# Nanobody design against a fructose phosphotransferase

The target was protein-N(pi)-phosphohistidine--D-fructose phosphotransferase, possibly a single domain of it. The site combined helices and loops, with charged side chains around a phenylalanine. Every structure and binding verdict here came from computation, not experiment.

Target sequence: MTTRAGRDEIQPFSSERNLHIVAVTACATGVAHTYMAAEQLEKLAKQYHFAIKIETQGVLGLKNPITDKDIFESELAIIASDITIDNPSRFDGCRILNVCINSLLLKPAEVIAAMRKSLNLPRGNVIDL

Starting nanobody: QVQLVESGGGLVQAGGSLRLSCGASGTNVRINIAGWYRQASGKQRELVASIDDDGDTNYADSVKGRFTISRDNAKNTVYLQMNSLKPEDTAVYYCKARILSGGAYYNYWGQGTQVTVSS

Co-folded model of the target and the binder:
Amino acid sequence: MTTRAGRDEIQPFSSERNLHIVAVTACATGVAHTYMAAEQLEKLAKQYHFAIKIETQGVLGLKNPITDKDIFESELAIIASDITIDNPSRFDGCRILNVCINSLLLKPAEVIAAMRKSLNLPRGNVIDL
Amino acid sequence: QVQLVESGGGLVQAGGSLRLSCGASGTNVRINIAGWYRQASGKQRELVASIDDDGDTNYADSVKGRFTISRDNAKNTVYLQMNSLKPEDTAVYYCKARILSGGAYYNYWGQGTQVTVSS
Repeated sequence: MTTRAGRDEIQPFSSERNLHIVAVTACATGVAHTYMAAEQLEKLAKQYHFAIKIETQGVLGLKNPITDKDIFESELAIIASDITIDNPSRFDGCRILNVCINSLLLKPAEVIAAMRKSLNLPRGNVIDL
Repeated sequence: QVQLVESGGGLVQAGGSLRLSCGASGTNVRINIAGWYRQASGKQRELVASIDDDGDTNYADSVKGRFTISRDNAKNTVYLQMNSLKPEDTAVYYCKARILSGGAYYNYWGQGTQVTVSS
């Protein structure tokens, strides 16, 4: 069976609705890679039609912090980090996808596949990509 | 074992009111954040209202001024007062709560309660 829409070969996570994802990006220096990872996640959210809120942990401090309300509304947390993030226990019991920043930047399709896998597993599952 | 049980749904005429309740069962449980989602037939589930442990609330634009969320921490219960109901409020309403149990927070869903608003 051929798909109708060529551009639309990208399968959205939801046909019309808000899949809410939270993410944290952090790297050892807290500089370009932290923000490049955040930009990549925003691009994927636009491509694959999900809502995302991204906290960055950089040299200028924590930006756009993920709150308990954000976690409550979310279905999955993506930890795109090369270091231990601040307050990681806030995500206990969530679906968690751990990915290093380099993999996110170089292999975004694998991140999407891991997200789909995680969303089909019970809460509390942890995928290390 | 934690369970969320919704009640208070039913059939009501447009302009009417209903009050939904969501009770969290189990020993040593504490609600962090809770809220109500709804799913109309053929549509995806949407957040209607939420309330955190400080009492701060959020509402979907479609229900602001008509719906009020509240909580009773002593009873581990969350309420949704729905006033000025419209046919478009017809949906299955689901309670969701982030609950501390056994030293960790988890998200739980209720089974849902039908609300039908007739014109």

Numbering is sequential along each chain rather than by an antibody scheme. Initially, binder I33 rested against target D68, K69 and F72, while binder K96 and R98 in CDR3 hydrogen-bonded to the target backbone. Each round modified the current lead, the best design up to that point.

## CDR3 and the surface around target F72

Round 1 tried R98L/A104R/Y108Q, and predicted affinity was about unchanged, so the starting design stayed. Leucine traded the arginine's salt bridge to target D68 and hydrogen bond to the R90 backbone for packing against D68, I71 and F72. Binder R104 gained a salt bridge to target D92, while position 108 lost target R123. Binder N32 and R45 also found new hydrogen bonds, so gains may have offset losses.

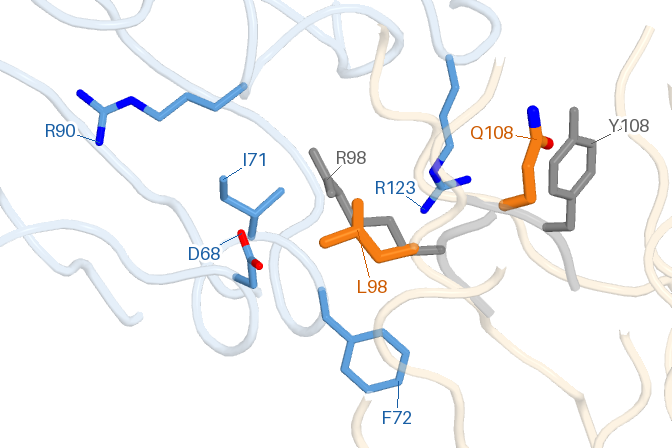
R98L and Y108Q near target D68, F72, R90 and R123, with old side chains gray, new ones orange and target residues blue. Only one of the repeated predictions is pictured each time, with dashes for its possible hydrogen bonds; the discussion ignores those that don't recur across predictions.

With G35E/K96R/Y106K in round 2, predicted affinity fell sharply. Binder K96 had lain against target F72, hydrogen-bonded to its backbone and paired with E75, while binder G35 grazed the same phenylalanine. The variant could not be placed reliably, leaving crowding around target F72 as only a possible cause.

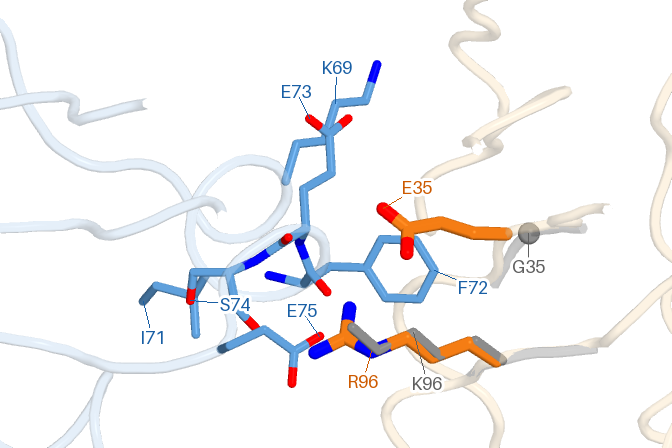
K96R and G35E overlaid on the earlier pose, near target K69, F72 and E75.

Round 3 introduced A104R/N107I, and predicted affinity rose, making this the current lead. Binder 107 exchanged a backbone hydrogen bond to target R123 for packing against it, plausibly because arginine offers a nonpolar stretch below its charged tip. Binder R104 only brushed target D92. Elsewhere, binder N32 gained a hydrogen bond to target D68, and binder R98 reached target I71. Neither change was tested alone.

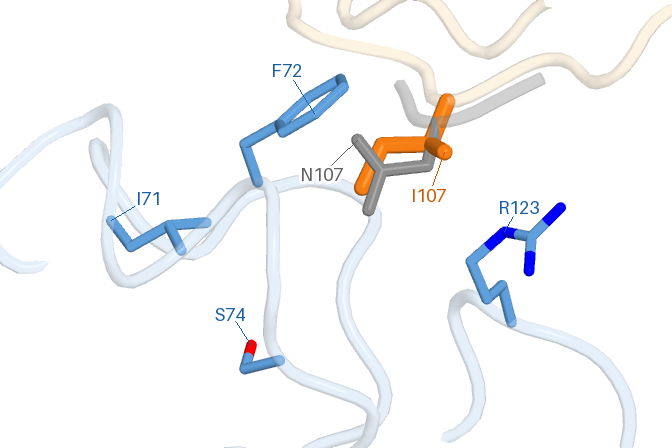
N107I beside target I71, F72 and R123.

## CDR1 and the target helix carrying D68

After N32Q/R98P in round 4, predicted affinity decreased steeply. Both original residues had engaged target D68, and no dependable complex emerged without them. Proline cannot form a salt bridge and may have distorted CDR3, while glutamine's extra length could have misplaced its amide.

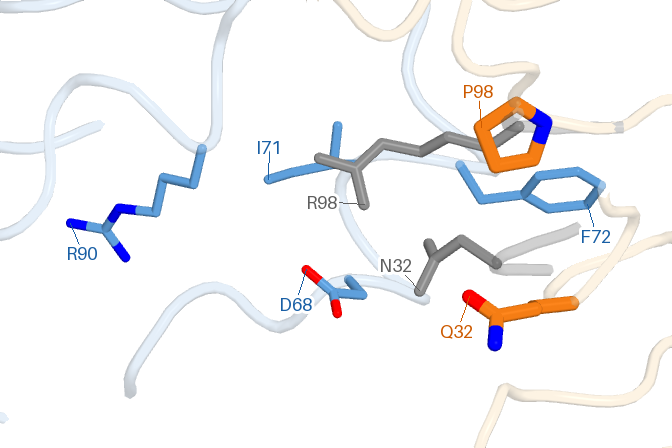
R98P and N32Q superimposed on the earlier pose, with target D68, I71 and R90.

Round 5, I33L/G35R/Y105I, brought a large fall in predicted affinity. Binder I33 had spanned target D68, K69 and F72, whereas the other two positions made only glancing contact. The new binding geometry was uncertain, but altered branching at 33 or added bulk at 35 might have spoiled the fit against the helix.

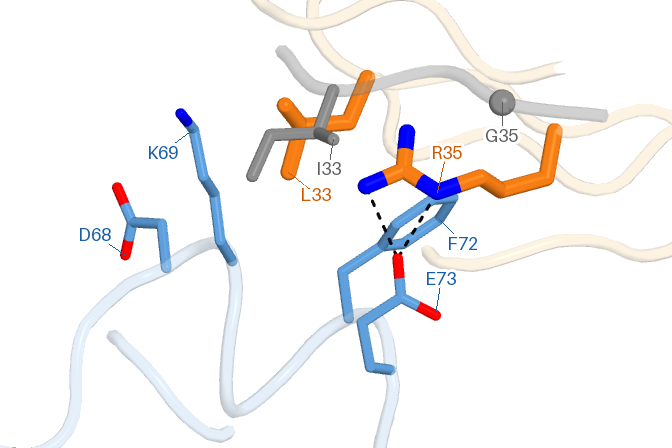
I33L and G35R near target D68, K69 and F72.

Round 6 combined N32G/G35N/N58Q, and predicted affinity fell far below the current lead's. No trustworthy placement resulted. Glycine removed the amide that had bonded to target D68, and binder N58 had touched target K69. All three replacements of binder G35 accompanied large losses, suggesting limited room there, though each came with other changes.

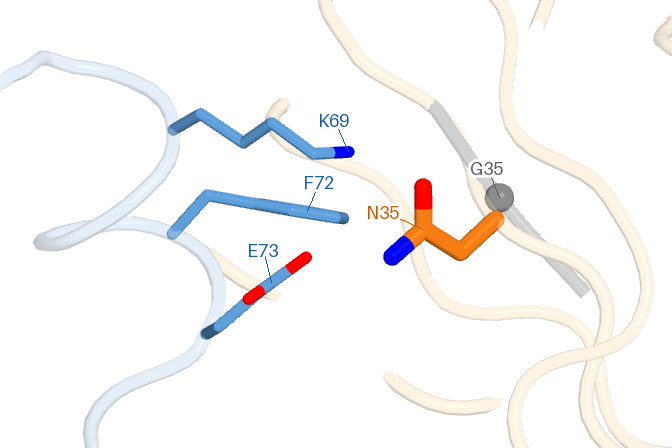
G35N beside target K69, F72 and E73.

## CDR2 and the interface rim

For D53S/N58D/Y106G in round 7, predicted affinity increased, and all three changes were carried forward. Binder D58 kept its packing against target K69 and added a salt bridge, despite sitting near the like charge of target E73. Binder 53 had no stable contact before or after, G106 skimmed target G93, and binder R98 lost its packing with target I71. The new charge pair was a plausible contributor, but was not isolated.

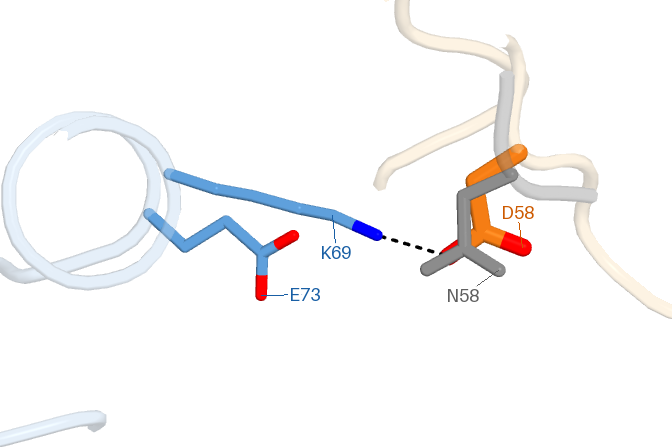
N58D with target K69 and E73.

Round 8 tested S101R/Y105F; predicted affinity held about level, and the pair was not kept. Binder 101 made no lasting contact as either residue. Removing the hydroxyl at 105 left light contacts with target D92 and G93 and added another with S89.

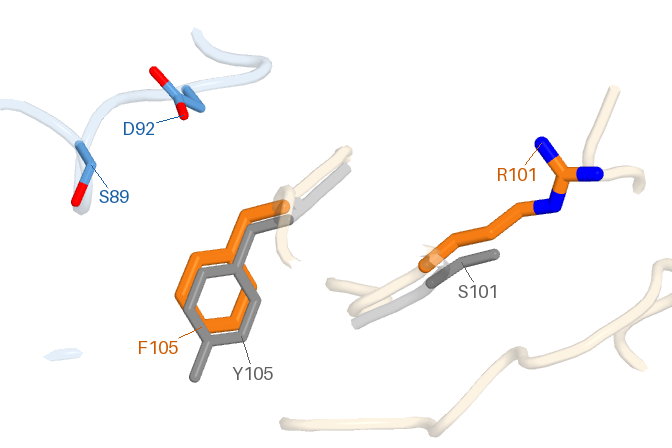
Y105F and S101R, shown with target S89 and D92.

N28G/Y105F, in round 9, left predicted affinity essentially unchanged and the current lead in place. Binder 28 did not engage the target, and F105 merely grazed target S89, R90, D92 and G93, apparently too lightly to matter.

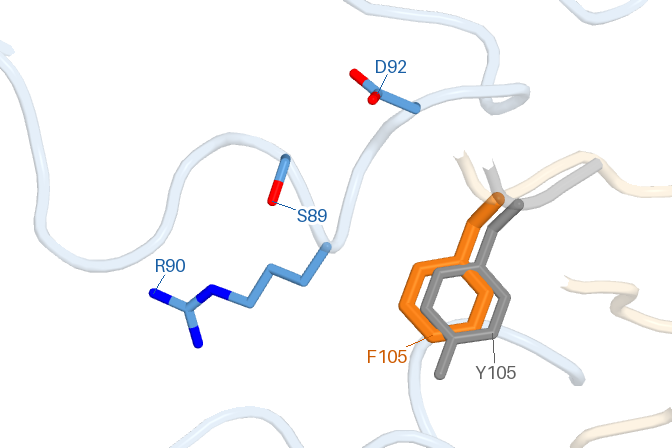
Y105F near target S89, R90 and D92.

## CDR1 and the base of CDR3

Round 10 made the changes K96Y/Y105E, and predicted affinity decreased greatly. Binder K96 had supplied packing and a backbone hydrogen bond at target F72, despite the nearby positive charge of target R123. The variant had no reliable bound arrangement. Tyrosine may have fitted poorly in place of flexible lysine, and glutamate may have been repelled by target D92.

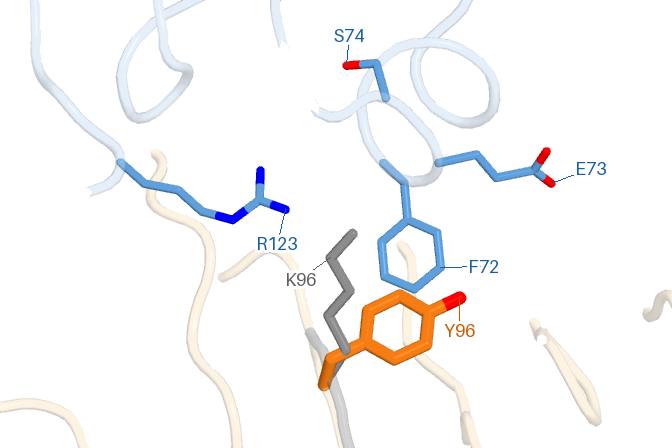
K96Y laid onto the earlier pose, near target F72, E73 and R123.

With N32F/I33F/R98K in round 11, predicted affinity fell heavily. Binder F32 packed against target D68, and F33 retained the isoleucine's partners. Binder K98 kept the hydrogen bond to the target R90 backbone but lost the D68 salt bridge. Covering a carboxylate with aromatic rings while removing its countercharge was probably costly, even with extra packing elsewhere in CDR3.

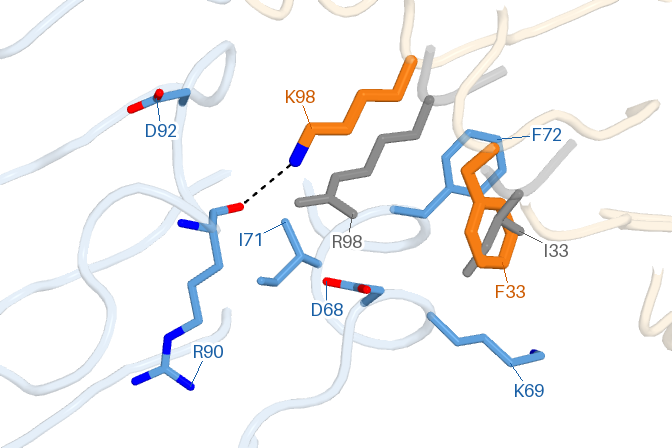
I33F and R98K among target D68, K69, F72 and R90.

Round 12 tried K96R/Y105L/I107V and saw a large decrease in predicted affinity. The complex was too uncertain to reveal new contacts. Arginine preserved the charge at binder 96, but its broader tip may not have suited the backbone at target F72. Valine also offered less surface for target R123.

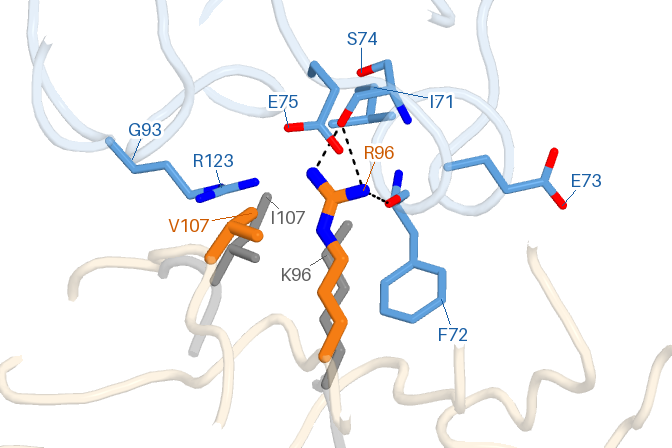
K96R and I107V near target F72, E75 and R123.

In round 13, V29I/R30S/Y105F increased predicted affinity and became the current lead. Binder 29 and 30 had no persistent target contact in either form, and F105 only brushed target S89, D92 and G93. The contacts did not explain the gain, and Y105F had already appeared in two neutral variants.

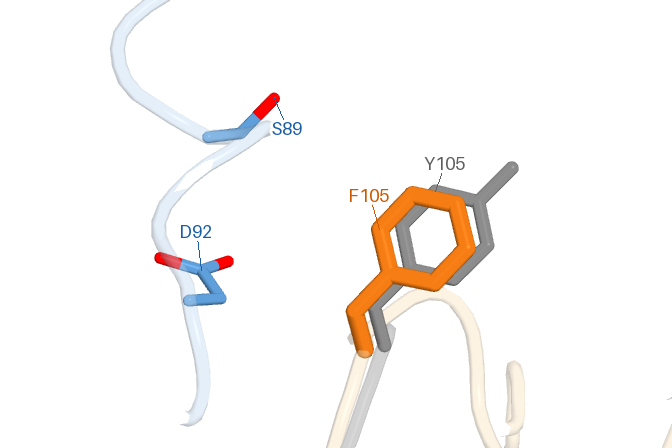
Y105F alongside target S89 and D92.

## CDR3 from target D68 to the G93 loop

R98G/F105M came in round 14, and predicted affinity fell steeply. Glycine gave up the salt bridge to target D68, packing with I71 and hydrogen bond to R90, leaving just a faint touch on F72. Binder M105 made only light contacts. Binder D58 also lost its packing against target K69 while binder I107 reached target F72, suggesting a wider shift.

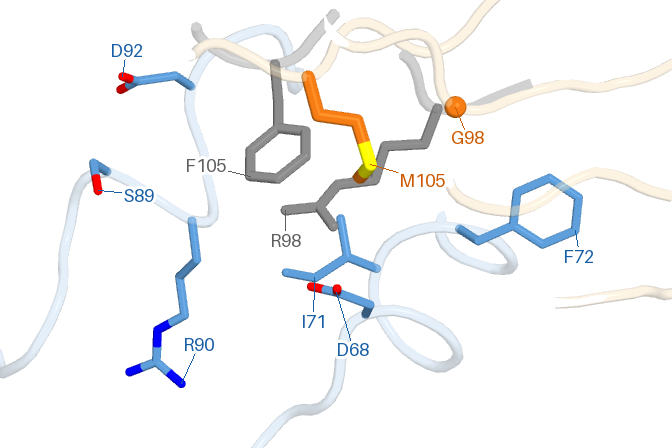
R98G and F105M with target D68, I71, R90 and D92.

Round 15 used R98F/F105P/I107V, for which predicted affinity decreased sharply. No credible binding mode was found. Phenylalanine could not reproduce arginine's polar bonds to target D68 and R90, though a proline-induced bend or the smaller side chain at binder 107 could also have contributed.

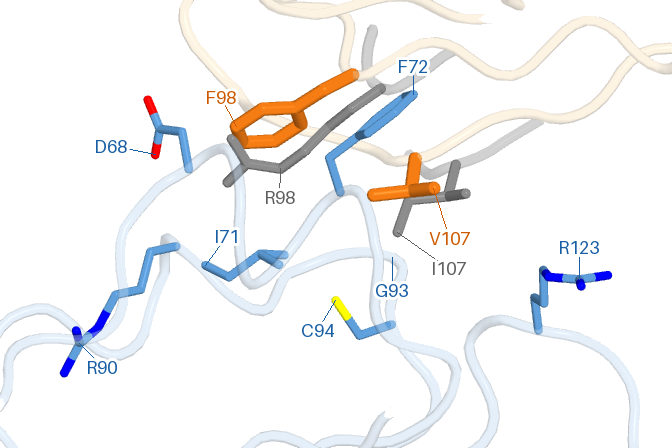
R98F and I107V near target D68, F72, R90 and R123.

For N32V/K96L/F105Y in round 16, the fall in predicted affinity was large. Binder V32 and L96 still touched target D68 and F72, respectively, but both hydrogen bonds vanished, as did binder Y37's packing against target F72. Binder Y105 settled against target S89 and R90. Nonpolar contact apparently could not replace the polar interactions.

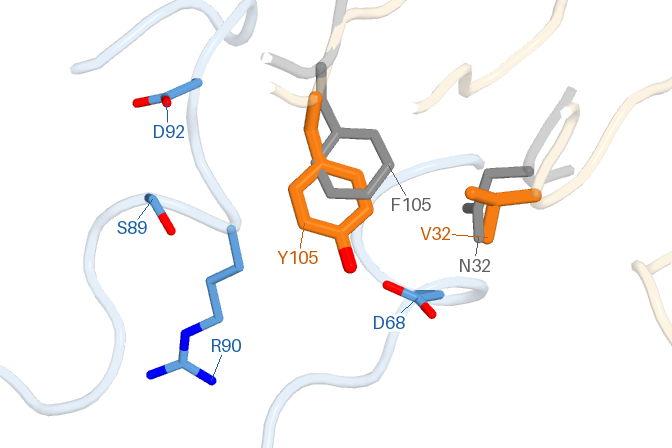
F105Y and N32V with target D68, S89 and R90.

Round 17 tested F105Y/G106R/I107F; predicted affinity decreased, and the changes were dropped. Binder F107 reached target F72, G93 and C94 as well as R123, but binder I33 lost target D68. Binder R106 found no stable partner, and Y105 stayed peripheral. The larger ring may have nudged the nanobody out of position, or the loop may have needed glycine's flexibility.

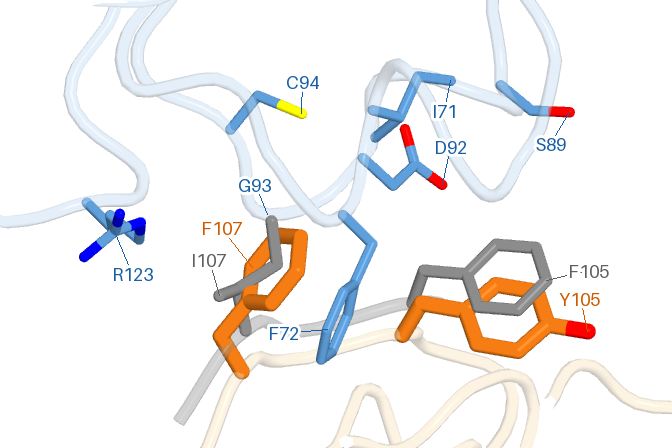
I107F and F105Y among target F72, G93, C94 and R123.

## What the target wants from a binder

The best design came from round 13 and carried V29I/R30S/D53S/N58D/A104R/Y105F/Y106G/N107I. Its predicted affinity was far above the starting design's, with a moderately confident modelled interface.

Final nanobody: QVQLVESGGGLVQAGGSLRLSCGASGTNISINIAGWYRQASGKQRELVASIDSDGDTDYADSVKGRFTISRDNAKNTVYLQMNSLKPEDTAVYYCKARILSGGRFGIYWGQGTQVTVSS

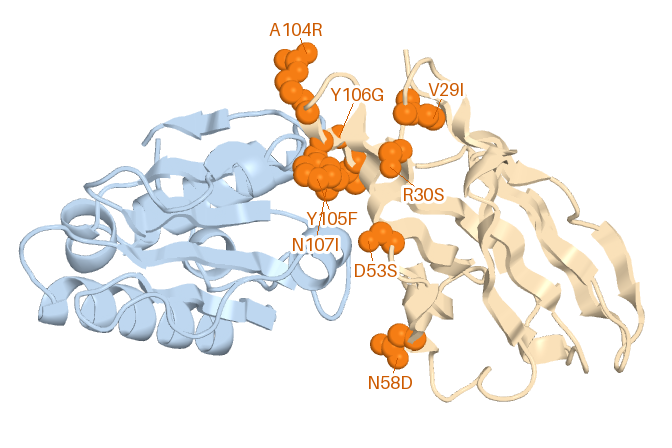
The final complex, with the target pale blue, the binder pale orange and side chains that differ from the start as orange spheres.

The predictions favored packing around target F72, supplied by binder I33, Y37 and K96, with the lysine also donating a backbone hydrogen bond. They favored polar partners for the target's charges: binder N32 and R98 for target D68, and an aspartate at binder 58 for target K69. Binder I107 and W109 provided nonpolar surface against target R123, and binder L47 lay against target E73.

Variants fared poorly in the predictions when they enlarged binder G35 or replaced N32, I33 or K96. Replacing R98 also accompanied large losses, except in the leucine variant, which gained other contacts. Binder 28, 29, 30, 53 and 101 tolerated the changes tried. Because changes always came in groups, these preferences remain inferences, but together they favored preserving the central hydrogen bonds and charge pairs over adding bulk.